# A nanobody interface with competence protein ComA

## The starting design and its binding site

The starting design is a nanobody (VHH) that rests all three CDR loops against the bacterial competence protein ComA. The structures and binding outcomes described here all come from computation, not measurement.

Target sequence: MTTERMPVGQFPGFLGIESVAIDDDKVVAELPIRGEHFAPNGFVHAAVLVGLADTLCGYGCLASLPEGATGFTTVELKTNFLGAAREGTLTATAVPVHRGRSTQLWDATVTAADGRTVAVFRCTQLVLWPRG

Starting nanobody: QVQLVESGGGMVQPGGSLRLSCAASGFEIIFFGMSWVRRAPGKGPEWVSTIRPLLGKTSYAESVEGRFTISRDNAKNTLYLQMNSLKPEDTALYYCAKESLYDPDKLYDYWGQGTQVTVSS

In silico complex, binder last:
């Protein structure tokens, strides 16, 4: 696993995603929970969990783009929420399911500080190519 | 607004070394392919080297492989080209270029103004 210092700013920095570790087959990161993350019901907002998972899957896809590809765009994502998170640091792990010429499929899990899985996530990305 | 500013060019004897820098602003270089492209007098652009996003895998034109090293400092948002064993054929205006994201019609969407490298006796 190679650790890259990720720049602050943009949406991942706004969320507070940190400690990103990445290699060809996995992306891991942490998200310390803070007050801005809460929904009115007292749990970390579902969209925060989605944002963490989607960010890691996007990094995985970007790092895995075939030579000659010009980028990717997300076509679909889905999250099942399996538990609530309230405090501590979230950990997320993204792994590839499929890395094709046209599409990639990535799974991510989000784990609360106590070790419970609080979300499972899958996304499909379309790989973009030059015209011609 | 995206800006790329090259520096580090100059005159050097054959066999010498130079390090080019490209200071980037308006985007974070870790998320994009970044390239060096050169233009010799009277010639079209020639791709020199690329560093890929995130993991930073590198590639080189055959004419420079083993002599040039592309690198980046993500904290300083700066791209580098270390040029060793320079030859007169390396004389050119060297440009830093940012790969387009999600634009299939352009390989590069932003360029610096270039820095001149002259290799002569």
């Amino acid at each position: 696993m190679t650790t890259e210092r990720m720049p602050v700013g943009q949406f991942p920095g706004f969320l507070g995603i940190e400690s990103v570790a990445i290699d060809d087959d996995k992306v891991v990161a942490e998200l310390p929970i803070r007050g801005e993350h809460f929904a009115p019901n007292g749990f970390v907002h579902a969209a925060v969990l989605v944002g963490l998972a989607d960010t890691l899957c996007g990094y995985g896809c970007l790092a895995s783009l075939p030579e000659g590809a010009t980028g990717f765009t997300t076509v679909e994502l889905k999250t099942n929420f399996l538990g609530a998170a309230r405090e501590g640091t979230l950990t997320a792990t993204a792994v590839p399911v499929h890395r094709g010429r046209s599409t990639q499929l990535w799974d991510a899990t989000v784990t609360a500080a106590d070790g419970r899985t609080v979300a499972v996530f899958r996304c499909t990305q379309l790989v973009l190519w030059p015209r011609g | 607004q995206v800006q790329l500013v090259e520096s580090g060019g100059g005159m050097v004897q054959p066999g010498g070394s130079l390090r080019l820098s490209c200071a980037a602003s308006g985007f974070e270089i870790i998320f994009f392919g970044m390239s060096w492209v050169r233009r010799a007098p009277g010639k079209g652009p020639e791709w020199v080297s690329t560093i890929r996003p995130l993991l930073g895998k590198t590639s080189y034109a055959e004419s420079v492989e083993g002599r040039f090293t592309i690198s980046r400092d993500n904290a300083k948002n700066t791209l580098y080209l270390q040029m060793n064993s320079l030859k007169p054929e390396d004389t050119a205006l060297y440009y830093c270029a940012k790969e387009s994201l999600y634009d299939p019609d352009k390989l590069y969407d932003y360029w610096g103004q270039g820095t001149q490298v002259t290799v002569s006796s």

Residues are numbered sequentially along each chain, not by an antibody scheme, and all substitutions are in the binder.

CDR1 lies against target Glu4, Met6, Pro7 and Tyr59, and framework Asn74 hydrogen-bonds to target Glu4. CDR2 covers a target helix carrying Tyr59, Leu62 and Ala63, along with the target stretch from Ile22 to Asp24. CDR3 meets target Thr70 to Phe72, Leu128, Pro130 and Arg131. Each variant is compared with the working design, the best so far, which at first is the starting nanobody.

## CDR2 and CDR3 at target Asp24, the helix and Arg131

The substitution p.Lys57Gly removes a side chain that forms a salt bridge with target Asp24. The variant is predicted to bind worse. It cannot be placed reliably on the target, so its contacts are unknown, but the lost charge pair and a more flexible backbone are both plausible causes.

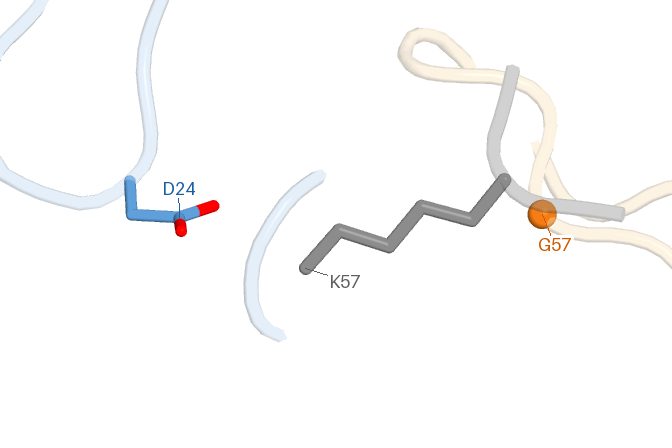
The site of p.Lys57Gly beside target Asp24, with the old side chain in gray, the new residue in orange and the target in blue. Only one of the repeated predictions is pictured each time, with dashes for its possible hydrogen bonds; only those that persist from model to model count as bonds in the text.

In p.Lys57Arg/p.Lys106Arg, the same bridging lysine changes along with a CDR3 lysine that has no lasting target contact. Predicted affinity is about the same, and the working design stays. Binder Arg57 keeps the bridge to target Asp24, while Arg106 finds no steady partner, suggesting that either positive side chain serves at position 57.

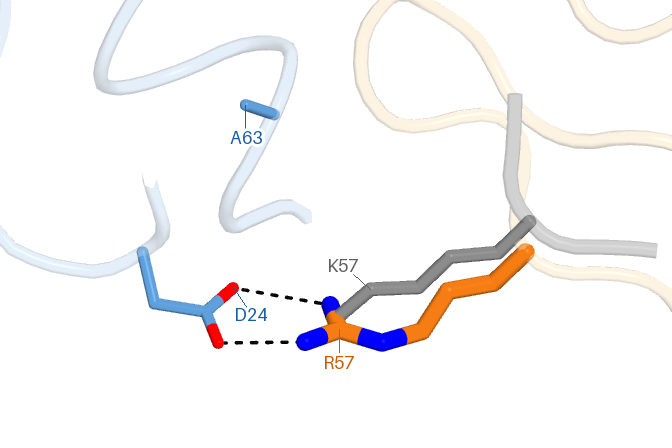
The substitution p.Lys57Arg with target Asp24 and Ala63.

The variant p.Leu55Val/p.Tyr102Glu alters two loops. Binder Leu55 touches target Ile22, Asp23, Asp24 and Ala63. Binder Tyr102 lies against target Gly71, Phe72 and Leu128 and hydrogen-bonds to the target backbone at Thr70 and Phe72. The pair is predicted to be severely damaging, and no dependable binding geometry emerges. Valine may be too short, and glutamate probably suits a largely nonpolar patch poorly, but their effects cannot be separated.

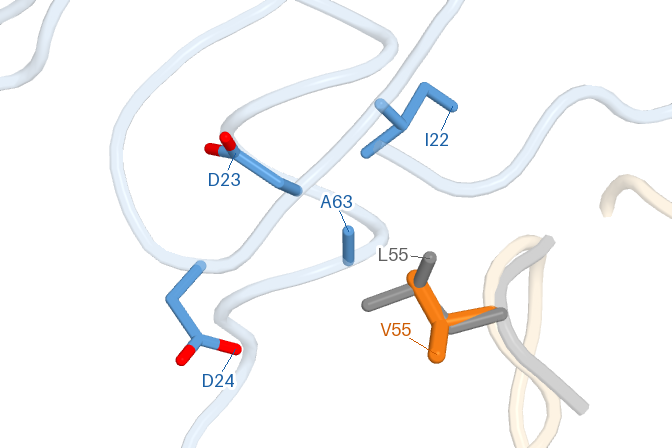
The substitution p.Leu55Val among target Ile22, Asp23, Asp24 and Ala63.

With p.Pro53Ile/p.Asp105Glu, the residues replaced are a proline touching target Leu62 and an aspartate paired with target Arg131. The combination is predicted to be tolerated, without a gain, and is not kept. Binder Ile53 still meets target Leu62 and binder Leu54 now reaches target Met6, but Glu105 holds no steady contact. The salt bridge may be worth little, or the added packing may offset its loss.

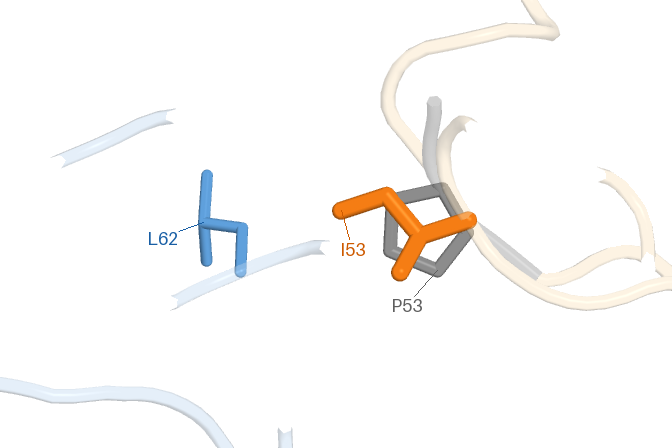
The substitution p.Pro53Ile next to target Leu62.

On its own, p.Asp105Tyr exchanges that partner of target Arg131 for an uncharged ring. The variant comes out level in the prediction and is not carried forward. Tyrosine rests against the arginine, so packing can apparently stand in for this charge pair.

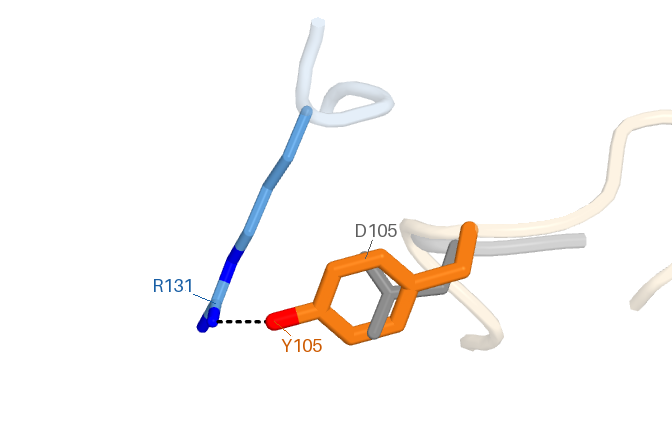
The substitution p.Asp105Tyr next to target Arg131.

## The CDR1 patch at target Pro7, with CDR2 and CDR3 contacts

In p.Glu28Phe/p.Pro104Gln, the outgoing glutamate touches target Pro7, and the outgoing proline touches target Pro130 and Arg131. Predicted affinity increases, and this becomes the working design.

Binder Phe28 spans target Pro7 and Gln10, and binder Gln104 lies along target Arg131, their backbones hydrogen-bonded. The backbone of binder Ser100 gains a bond to target Thr70, and binder Leu101 meets target Gly71 and Leu128, while binder Tyr102 lets go of target Phe72. Aromatic rings stack well on proline, and glutamine has the backbone NH that proline lacks, so either substitution could contribute.

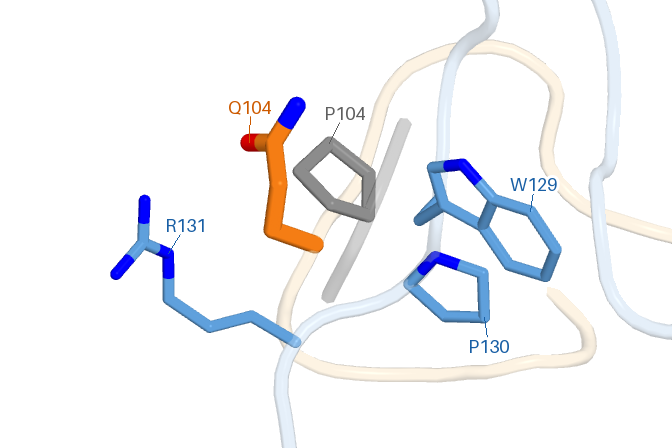
The substitution p.Pro104Gln with target Trp129, Pro130 and Arg131.

The variant p.Phe28Glu/p.Arg52Gly removes the ring over target Pro7 and Gln10, plus an arginine that hydrogen-bonds to the backbone of target Leu65. It comes out behind in the prediction. Binder Glu28 reaches only target Pro7, and Gly52 has no stable contact. In CDR3, Tyr102 regains target Phe72 and touches target Thr73, but Ser100 loses its bond and Leu101 leaves target Leu128. Losing the ring, the arginine or both could explain the decline.

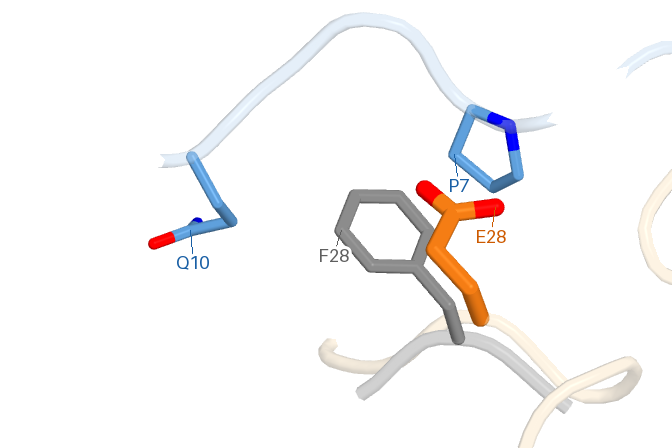
The substitution p.Phe28Glu with target Pro7 and Gln10.

The pair p.Phe28Tyr/p.Pro53Leu adds a hydroxyl to the ring at target Pro7 and Gln10 and replaces the proline beside target Leu62. Predicted affinity decreases. Binder Tyr28 keeps only target Pro7, while Leu53 still touches target Leu62. Elsewhere, binder Phe31 loses target Pro7, binder Ile30 gains target Met6, and CDR3 contacts with target Thr70 and Gly71 shift to binder Tyr102. The hydroxyl may unsettle CDR1 packing, though the leucine could also be responsible.

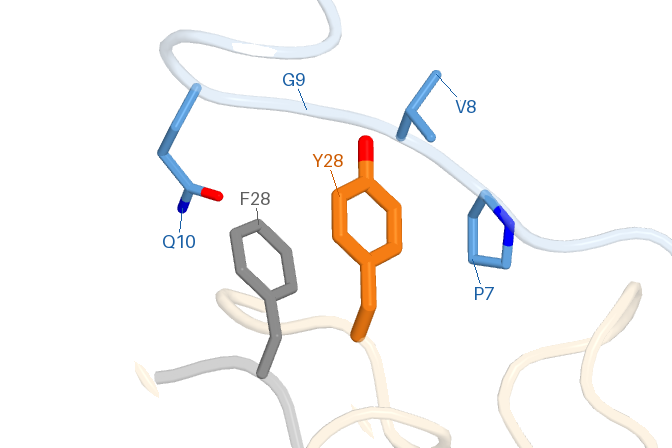
The substitution p.Phe28Tyr along target Pro7, Val8, Gly9 and Gln10.

## CDR3 between target Thr70 and the C-terminal loop

In p.Leu101Gln/p.Leu107Phe, the first leucine contacts target Gly71 and Leu128, and the second only grazes target Thr70 and Pro130. The variant is predicted to bind better, and both substitutions enter the working design. Binder Gln101 retains target Gly71, and Phe107 settles against target Gly68, Thr70 and Pro130. The larger ring plausibly fills space that leucine leaves open, although neither change is tested alone.

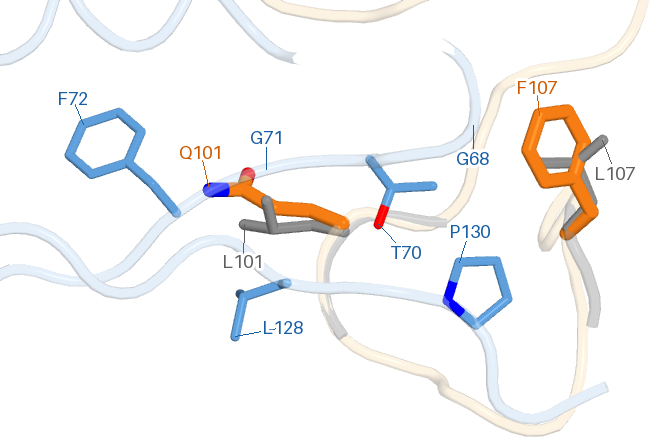
The substitutions p.Leu101Gln/p.Leu107Phe with target Gly68, Thr70, Gly71, Phe72, Leu128 and Pro130.

The single substitution p.Asp105Ser puts a small polar residue in place of the aspartate bridging to target Arg131. It is predicted to be advantageous and is carried forward. The serine has no persistent target contact, binder Glu99 now touches target Thr70, and framework Asn74 loses its bond to target Glu4. These contacts do not clearly explain the gain, which may reflect how CDR3 settles.

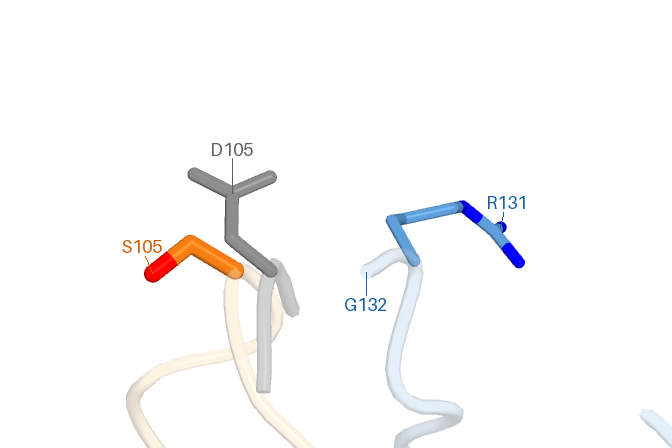
The substitution p.Asp105Ser near target Arg131 and Gly132.

## CDR1 on the target's N-terminal loop, together with CDR3

The variant p.Ile30Val/p.Ser105Gly shortens an isoleucine lying on target Met6 and Pro7 and removes the side chain of the noncontacting serine. Predicted affinity decreases sharply. Binder Val30 merely brushes target Glu4, and Gly105 has no steady partner. Binder Asn74 recovers its bond, but Glu99 and Gln104 lose their packing against target Thr70 and Trp129, respectively. Reduced nonpolar contact and a looser CDR3 are both possible causes.

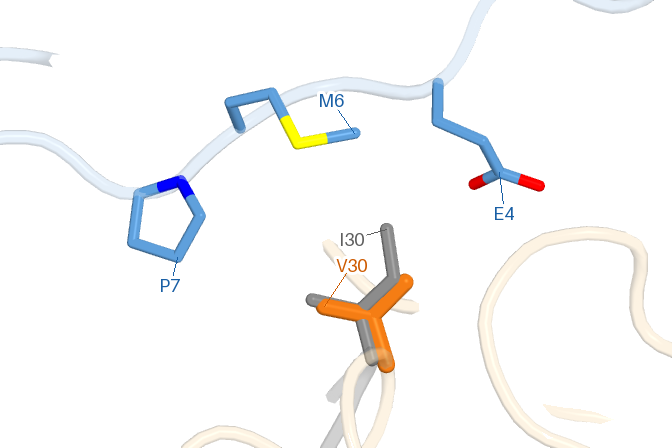
The substitution p.Ile30Val with target Glu4, Met6 and Pro7.

With p.Phe28Val/p.Ser100Glu, the changes fall on the ring covering target Pro7 and Gln10 and the serine whose backbone bonds to target Thr70. This variant comes out far behind in the prediction. Binder Glu100 preserves the backbone bond, but Val28 reaches only target Pro7. Binder Ile30 also loses target Met6, and binder Glu99 loses target Thr70. Valine probably covers too little surface, and a second negative charge beside Glu99 may disturb CDR3.

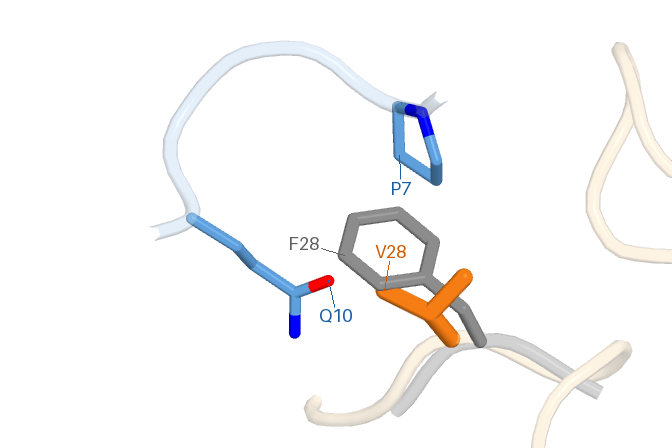
The substitution p.Phe28Val with target Pro7 and Gln10.

## CDR2 at the helix and CDR3 around target Leu128

The adjacent substitutions p.Arg52Tyr/p.Pro53Ile replace the arginine bonded to the backbone of target Leu65 and the proline against target Leu62. The variant is predicted to bind much worse, and its placement on the target is uncertain. Since Ile53 is tolerated in an earlier pairing, suspicion falls on exchanging a flexible hydrogen-bond donor for a rigid ring at position 52, though that change is not isolated.

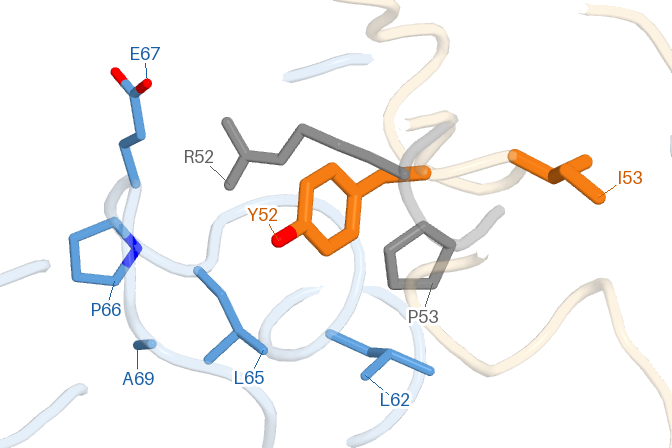
The variant p.Arg52Tyr/p.Pro53Ile laid onto the working design's pose, with target Leu62, Leu65, Pro66, Glu67 and Ala69.

In p.Glu99Leu/p.Gln104Phe, two polar residues become hydrophobic. Binder Glu99 touches target Thr70, while Gln104 by now lies against target Leu128 and Trp129 and bonds to the target backbone at Trp129 and Arg131. The pair is predicted to be strongly damaging. Binder Leu99 keeps target Thr70, and Phe104 keeps target Leu128 and the Arg131 bond but loses Trp129 entirely. Binder Leu54 also leaves target Met6. A likely factor is that phenylalanine cannot hydrogen-bond as the glutamine amide can.

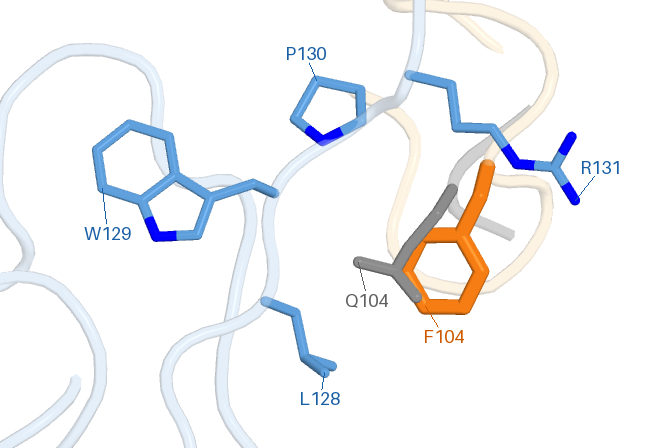
The substitution p.Gln104Phe with target Leu128, Trp129, Pro130 and Arg131.

The variant p.Leu54Phe/p.Tyr102Phe enlarges a leucine nestled among target Met6, Ile22, Tyr59, Leu62 and Ala63, and takes the hydroxyl from a tyrosine touching target Leu128. A large decrease in predicted affinity follows. Binder Phe54 loses target Met6, binder Phe31 loses target Leu62, and Phe102 only skims target Phe72 and Leu128. The pocket may fit leucine better than a broad ring, but the missing hydroxyl could matter too.

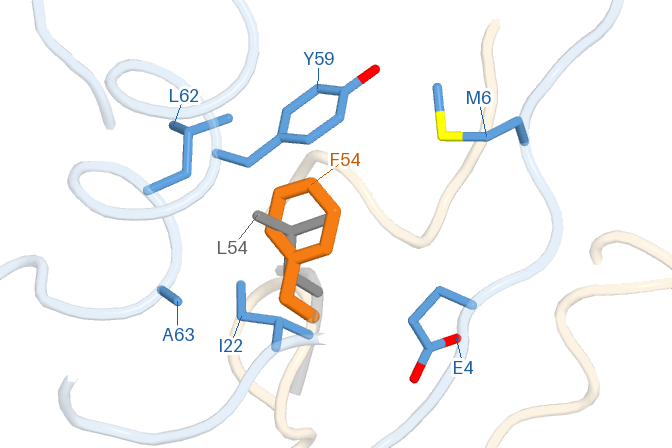
The substitution p.Leu54Phe among target Glu4, Met6, Ile22, Tyr59, Leu62 and Ala63.

## The whole interface

The best design overall carries p.Glu28Phe/p.Leu101Gln/p.Pro104Gln/p.Asp105Ser/p.Leu107Phe. It is predicted to bind far better than the start, and its interface is modelled with confidence.

Final nanobody: QVQLVESGGGMVQPGGSLRLSCAASGFFIIFFGMSWVRRAPGKGPEWVSTIRPLLGKTSYAESVEGRFTISRDNAKNTLYLQMNSLKPEDTALYYCAKESQYDQSKFYDYWGQGTQVTVSS

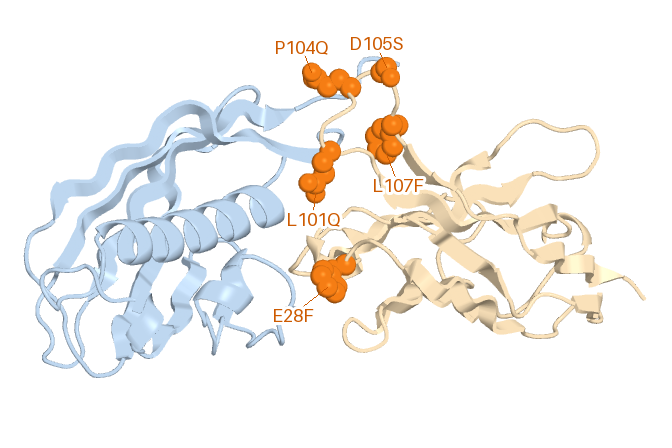
The final complex, with the target in pale blue, the binder in pale orange and side chains that differ from the start as orange spheres.

The predictions favor nonpolar cover for the target's N-terminal loop and helix, supplied by binder Phe28, Ile30, Phe31, Pro53, Leu54 and Leu55. Beside this patch, they favor binder Arg52 bonding to the backbone of target Leu65, and lysine or arginine at position 57 facing target Asp24. In CDR3, they favor Glu99, Ser100 and Gln101 around target Thr70, Tyr102 on target Leu128, Gln104 bonding to the target's C-terminal backbone, and Phe107 against target Thr70 and Pro130. At binder position 105, serine is preferred to a salt bridge.

The predictions argue against glycine at binder position 57. Less certainly, because the evidence comes from paired substitutions, they also disfavor smaller side chains at binder positions 28, 30 and 55, tyrosine at 28, loss of Arg52, phenylalanine at 54 or 104, replacement of Tyr102, and a negative charge at 100.